# Mutating a minibinder against an ACT domain-containing protein

The target was an ACT domain-containing protein from unclassified Gemmatimonadota.

Target sequence: MKQARTVTVRLEEELLTLGRACGVLRRHNLPIRDFAVVSNGHPGTWKLSCVIEAEDAALKGLVLQINNVIGVRETTVTPSFLSEVS

Starting binder: NEIRFSDDNRKYIINLLVKYAEKKGSPSEKLIKALQALYEAFKNGASSEKMFGYIIYAFDVIEEEEEQ

Predicted starting complex, target first:
Amino acid sequence: MKQARTVTVRLEEELLTLGRACGVLRRHNLPIRDFAVVSNGHPGTWKLSCVIEAEDAALKGLVLQINNVIGVRETTVTPSFLSEVS
Amino acid sequence: NEIRFSDDNRKYIINLLVKYAEKKGSPSEKLIKALQALYEAFKNGASSEKMFGYIIYAFDVIEEEEEQ
């Protein structure tokens, strides 16, 4: 069963790290509904987030590949309904 | 071709790439052409899929040159 999940990646503020993470997303070709990169000068990291509708196995594969990117600090997956309410 | 990729975030990423090229001080012709193509695609309202392609290519050029 497909469910919308928010994948959040915290990565070092380094351009090549960002590019490699984006490349992983592109190669997995999963149905991404939203995509954003945020940097506000906080502790020297970027936050990449996307909303993906996919099976759990596909998401696990994506997360594993993102975590292999040098400079990725943390990858979290949360149900999108939790990120909707502030 | 179902990727949602806002104009604001496209501009943000383009600015990151441009700032990288400015800090290098002497960007290669290949990088300059990649950035020009990316910026033209942005101005022309290219699809999110095309924008990702141009962005990834610019990243690939940077990575290739950093390895040299």

All structures and binding effects described here were computed, not measured.

## Mutant 1

Predicted affinity fell after mutating binder phenylalanine 59 to serine. The ring, on helix 3, had rested against the target's helical Leu15, Leu18 and Gly19, and the mutant could not be placed reliably. A small, polar serine probably could not cover this hydrophobic patch. The starting binder remained the parent sequence.

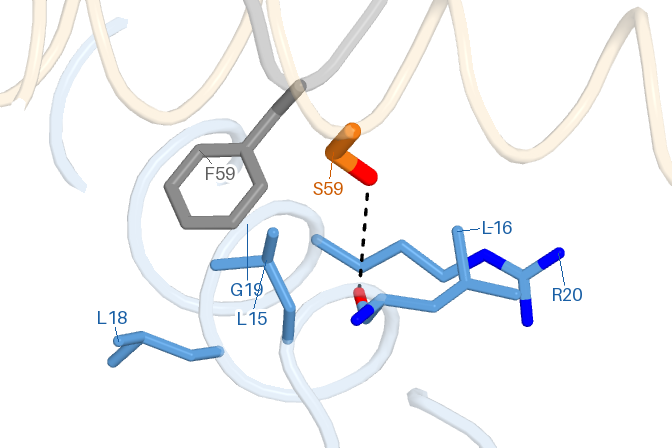
Phenylalanine 59 to serine near target Leu15, Leu18 and Gly19, with the old side chain gray, the new one orange and target residues blue. Dashes in these pictures mark polar contacts in a single prediction; the text follows the consensus of the predictions, so the two can differ.

## Mutant 2

Arginine 4 to tyrosine, phenylalanine 5 to leucine and isoleucine 56 to leucine were together expected to weaken binding. In the binder's N-terminal loop, Arg4 had formed a backbone hydrogen bond with target Phe35, which Phe5 also touched. Ile56, on helix 3, had met target Cys22. No dependable complex emerged, so the cause stayed unclear, and the parent sequence was kept.

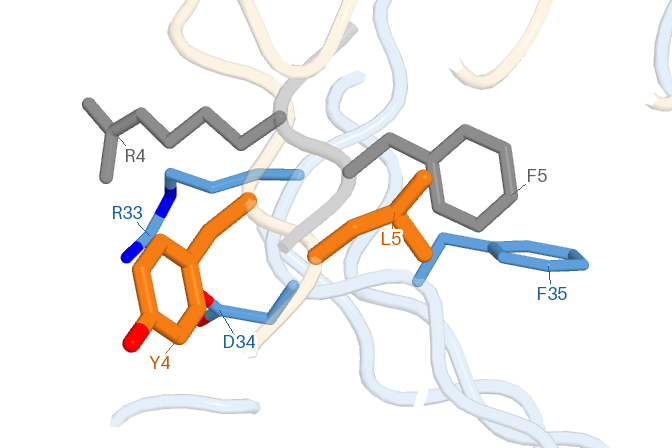
Arginine 4 to tyrosine and phenylalanine 5 to leucine beside target Arg33, Asp34 and Phe35.

## Mutant 3

Swapping leucine 16 to methionine and leucine 17 to proline gave a weaker predicted binder. These helix 1 leucines had contacted target Trp46 and Leu15, respectively, and the mutant's position was uncertain. Proline lacks a backbone amide hydrogen and may have broken the helix, though its effect was not isolated. Both mutations were dropped.

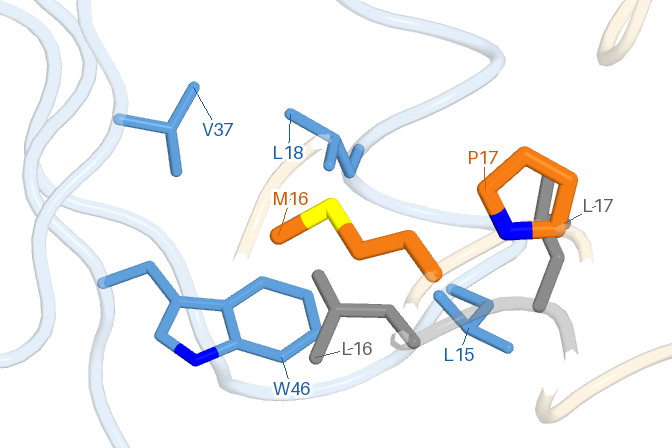
Leucine 16 to methionine and leucine 17 to proline near target Leu15, Leu18, Val37 and Trp46.

## Mutant 4

With isoleucine 3 to asparagine, arginine 4 to glutamate and isoleucine 56 to glutamate, modelled engagement of the target waned. Binder Ile3 had only grazed target Ile32, while Arg4 had bonded to the target's backbone and Ile56 had lain against its Cys22. No trustworthy arrangement was found. Burying a charge beside that cysteine was one plausible cost. The parent sequence stood.

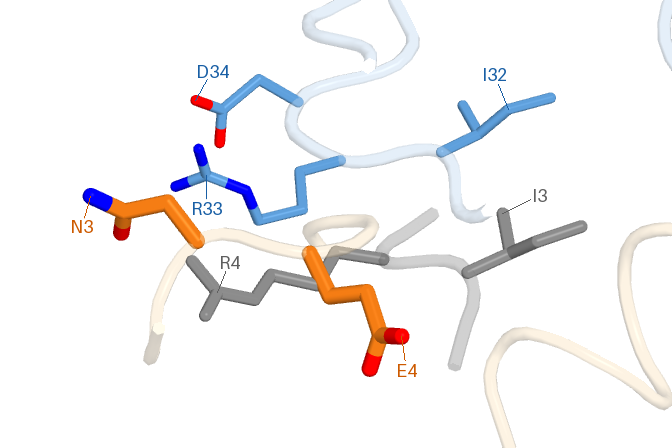
Isoleucine 3 to asparagine and arginine 4 to glutamate beside target Ile32, Arg33 and Asp34.

## Mutant 5

Taken on its own, arginine 4 to phenylalanine appeared roughly neutral for predicted binding. The new residue kept the backbone hydrogen bond to target Phe35 and added one to Asp34, while binder Phe52 reached target Leu25. Position 4 seemed to work through its main chain, which would explain why such different side chains served. The mutation was not retained.

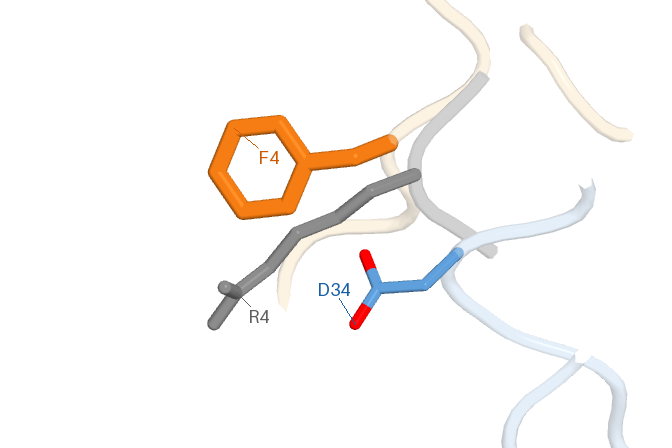
Arginine 4 to phenylalanine near target Asp34, with the old binder overlaid on the new pose.

## Mutant 6

Following phenylalanine 5 to histidine, the binder was predicted to bind about as strongly as before. His5 gave up the contact with target Phe35, and the binder shifted. Its Asn9 lost a hydrogen bond to the target's Val37 backbone, but Asn9 and Tyr12 now met target Val38, and Ile13 met target Leu18. These gains may have offset the losses. The parent sequence was unchanged.

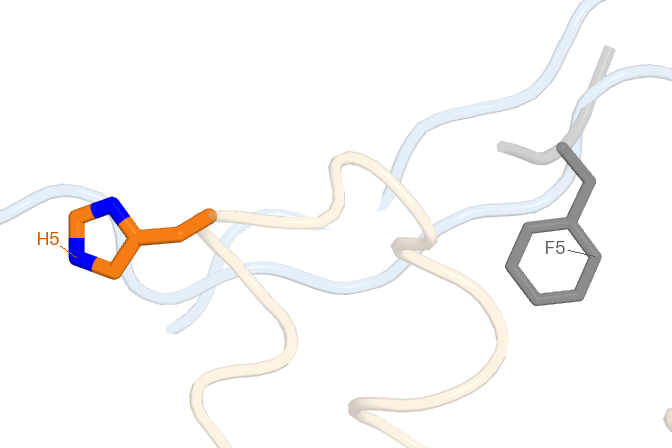
Phenylalanine 5 to histidine, with the old binder overlaid on the new pose and no target residue near enough to draw.

## Mutant 7

After asparagine 1 to glutamine and serine 6 to arginine, predicted affinity improved greatly. Neither loop position had held a lasting contact. Gln1 now hydrogen-bonded to the backbone of target Leu30. Arg6 lay along target Asp34 and Ala36, forming a salt bridge with Asp34, a backbone hydrogen bond with Phe35 and a hydrogen bond with Ser49.

Between them, binder Glu2 gained packing against target Pro31 and a backbone bond to Ile32, and binder Ile3 reached target Phe35, although binder Tyr12 lost its hydrogen bond to target Trp46. The pair seemed to fasten the whole N-terminal segment along the target's loop. This became the parent sequence.

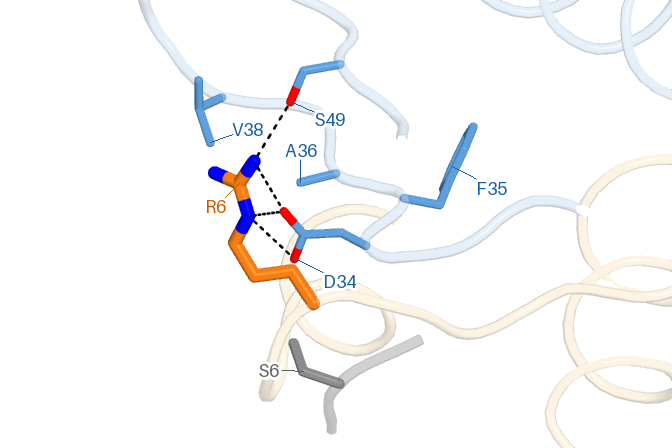
Serine 6 to arginine among target Asp34, Phe35, Ala36, Val38 and Ser49, with the old binder overlaid on the new pose.

## Mutant 8

Phenylalanine 5 to valine with leucine 16 to arginine was expected to weaken binding severely. The original residues had leaned on target Phe35 and Trp46, respectively, and the mutant found no convincing placement. Since histidine had been tolerated at position 5, a charge in the hydrophobic surroundings of position 16 was the likelier, though unproven, cause. Neither mutation was kept.

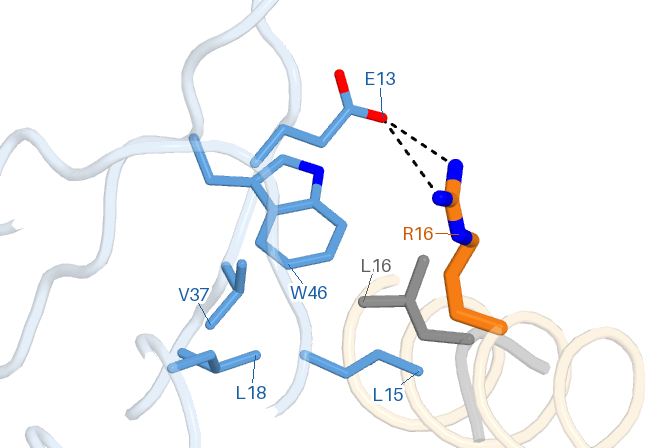
Leucine 16 to arginine near target Glu13, Leu15, Leu18, Val37 and Trp46.

## Mutant 9

Swapping phenylalanine 52 to valine, glutamate 63 to aspartate and glutamate 67 to glycine left a much weaker predicted binder. On helix 3, Phe52 had packed against target Arg26 and Phe35. Both glutamates had formed salt bridges with target Arg20, and Glu63 had also touched target Leu16. The complex was no longer well defined. Every replacement was smaller, so lost reach may have hurt both ends of the helix. The parent sequence stayed.

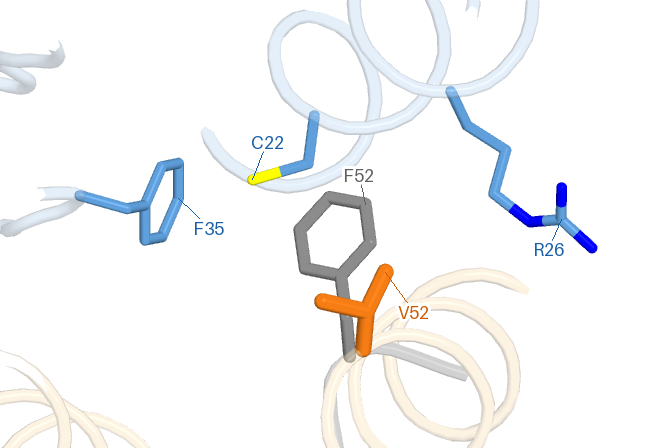
Phenylalanine 52 to valine near target Cys22, Arg26 and Phe35, with the mutant overlaid on the earlier pose.

## Mutant 10

With arginine 6 to tyrosine and phenylalanine 52 to glutamate, computed engagement dropped sharply. No reliable binding position remained. Tyrosine could not reproduce Arg6's salt bridge with target Asp34, and glutamate put a charge where a ring had met target Phe35. Either might have been enough, and both were discarded.

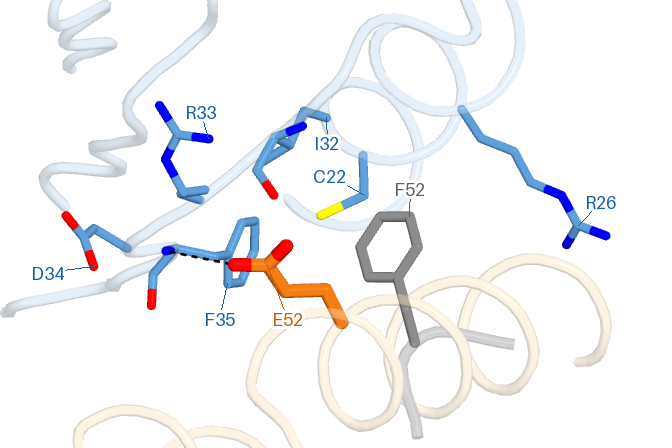
Phenylalanine 52 to glutamate near target Cys22, Arg26 and the loop from Ile32 to Phe35.

## Mutant 11

Taken together, leucine 16 to valine and glutamate 67 to tyrosine appeared to disfavor predicted binding strongly. The mutant's placement was again doubtful. Valine, shorter and less suited to helices, may have fallen short of target Trp46, while tyrosine removed the charge that had paired with target Arg20. The parent sequence was retained.

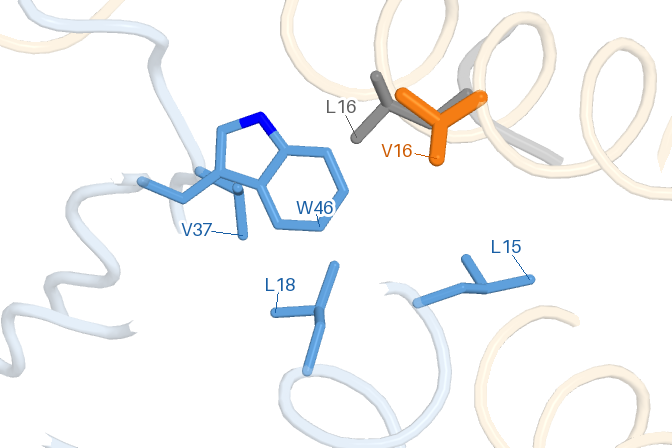
Leucine 16 to valine near target Leu15, Leu18, Val37 and Trp46.

## Mutant 12

Following glycine 53 to aspartate, the binder was predicted to bind more strongly. The glycine, on helix 3, had made no steady contact, whereas Asp53 formed a salt bridge with target Arg26. Binder Leu17 also regained contact with target Leu15. The new charge pair probably drove the gain, and replacing a flexible glycine may have steadied the helix. This became the parent sequence.

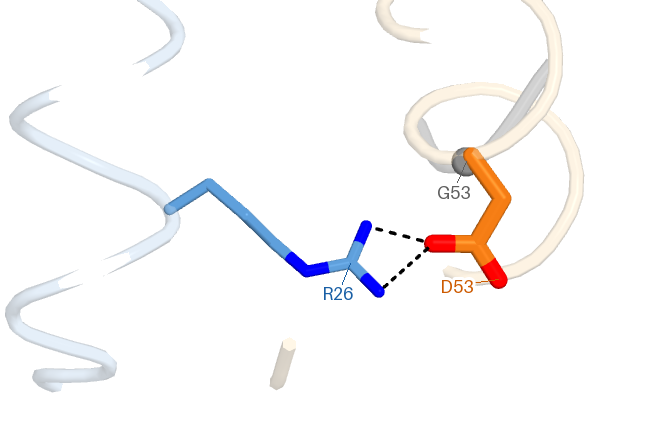
Glycine 53 to aspartate beside target Arg26.

## Mutant 13

Predicted affinity was essentially unchanged after arginine 4 to glutamate and leucine 17 to isoleucine. Glu4 kept the backbone bonds to target Ile32, Asp34 and Phe35 and the packing against Arg33, while removing a positive charge close to that arginine. However, binder Ile17 only brushed target Leu15, and binder Phe59 lost contact with it. The effects may have cancelled, or each been small. Neither mutation was carried forward.

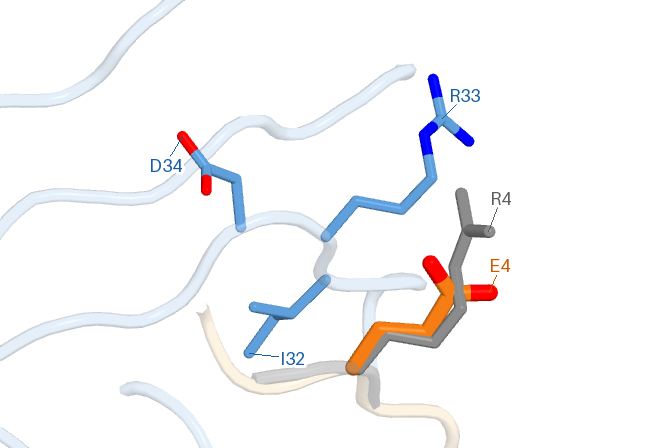
Arginine 4 to glutamate beside target Ile32, Arg33 and Asp34.

## Mutant 14

Asparagine 9 to threonine, phenylalanine 52 to tryptophan and glutamate 65 to aspartate were together expected to strengthen binding. On helix 1, Asn9 had touched target Ala36 and Val37 and hydrogen-bonded to the Val37 backbone. Thr9 bonded to the Phe35 backbone instead, nestling against Phe35 and Ala36. Trp52 kept target Phe35 and traded Arg26 for Cys22 and Leu25. Position 65 made no steady contact either way.

Binder Arg6 lost its packing on target Asp34 and its bond to Ser49, and binder Ile13 left target Phe35. Fuller hydrophobic coverage by the larger ring may have outweighed this, but no mutation was tested alone. All three entered the parent sequence.

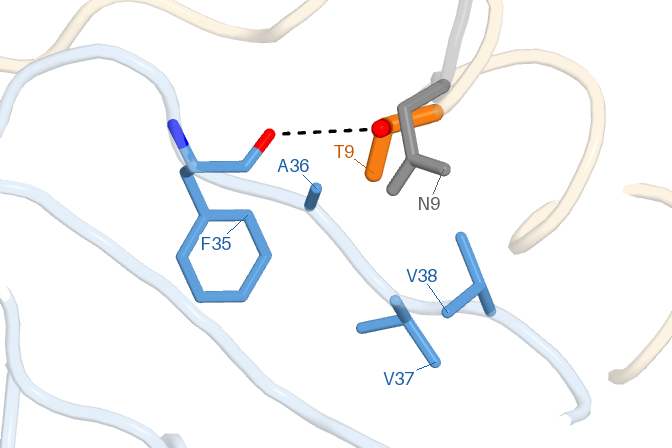
Asparagine 9 to threonine beside target Phe35, Ala36, Val37 and Val38.

## Mutant 15

Swapping glutamate 2 to asparagine and tyrosine 12 to arginine left predicted binding much like that of the parent sequence. Asn2 preserved the contacts with target Pro31 and Ile32 and added a hydrogen bond to Arg33. On helix 1, Tyr12 had packed against target Val37 and bonded to Trp46, whereas Arg12 bonded to the Val37 backbone. The exchange seemed roughly even and was not adopted.

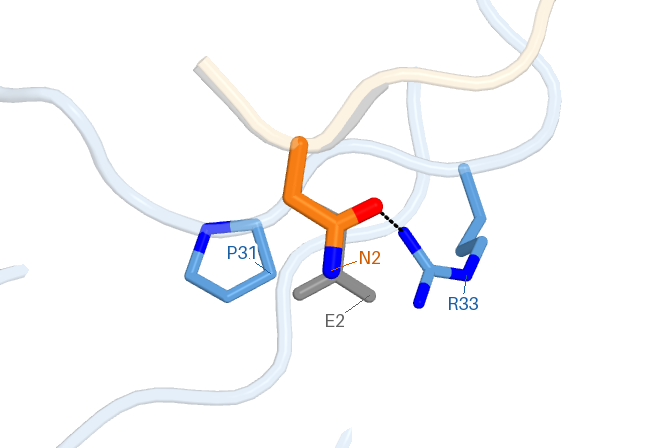
Glutamate 2 to asparagine near target Pro31 and Arg33.

## Mutant 16

With glutamate 2 to asparagine, arginine 4 to glutamate and glutamine 36 to glutamate, modelled engagement persisted about unchanged. Both loop residues kept their backbone bonds and packing, and binder position 36, on helix 2, made no lasting contact before or after. Removing the like charge near target Arg33 again brought no evident gain. The parent sequence was kept.

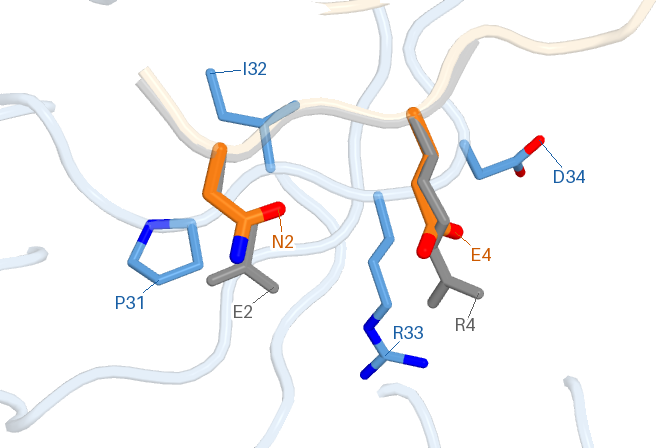
Glutamate 2 to asparagine and arginine 4 to glutamate along target Pro31, Ile32, Arg33 and Asp34.

## The final design

Mutant 14 was the best overall, with a confidently modelled interface and far stronger predicted binding than the start. It carried Gln1, Arg6, Thr9, Trp52, Asp53 and Asp65.

Final sequence: QEIRFRDDTRKYIINLLVKYAEKKGSPSEKLIKALQALYEAFKNGASSEKMWDYIIYAFDVIEEDEEQ

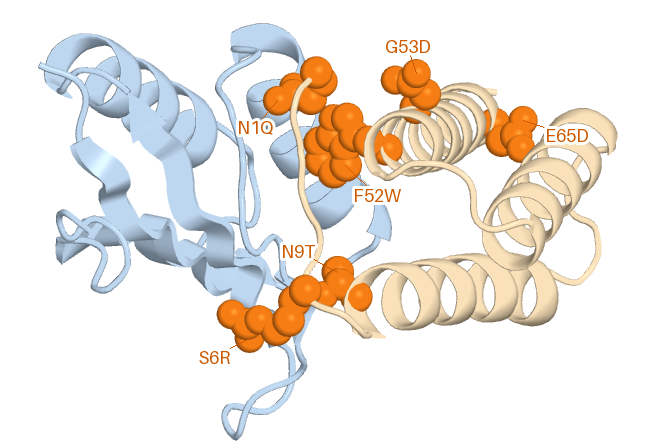
The final complex, with the target pale blue, the binder pale orange and side chains differing from the start as orange spheres.

## What the predictions favored

The predictions favored an N-terminal segment hydrogen-bonded along the target's backbone from Leu30 to Phe35. Binder Gln1 and Arg6 together brought the largest gain, with the arginine pairing with target Asp34, and Thr9 later extended the backbone bonding. Positions 2 and 4 accepted different side chains, and position 5 tolerated histidine.

On helix 3, they favored a large aromatic at 52 against target Cys22, Leu25 and Phe35, a hydrophobic residue at 56 against Cys22, and phenylalanine at 59 over Leu15, Leu18 and Gly19. Acidic residues at 53 and 63 suited target Arg26 and Arg20. On helix 1, binder Leu16 and Tyr20 covered target Trp46 and Leu15.

The clearest thing to avoid was a small polar residue at 59. Mutants that shrank or charged positions 16 or 52, charged 56, put proline at 17, or gave up Arg6 or the acids facing target Arg20 were also disfavored, although those mutations were only tested in combination.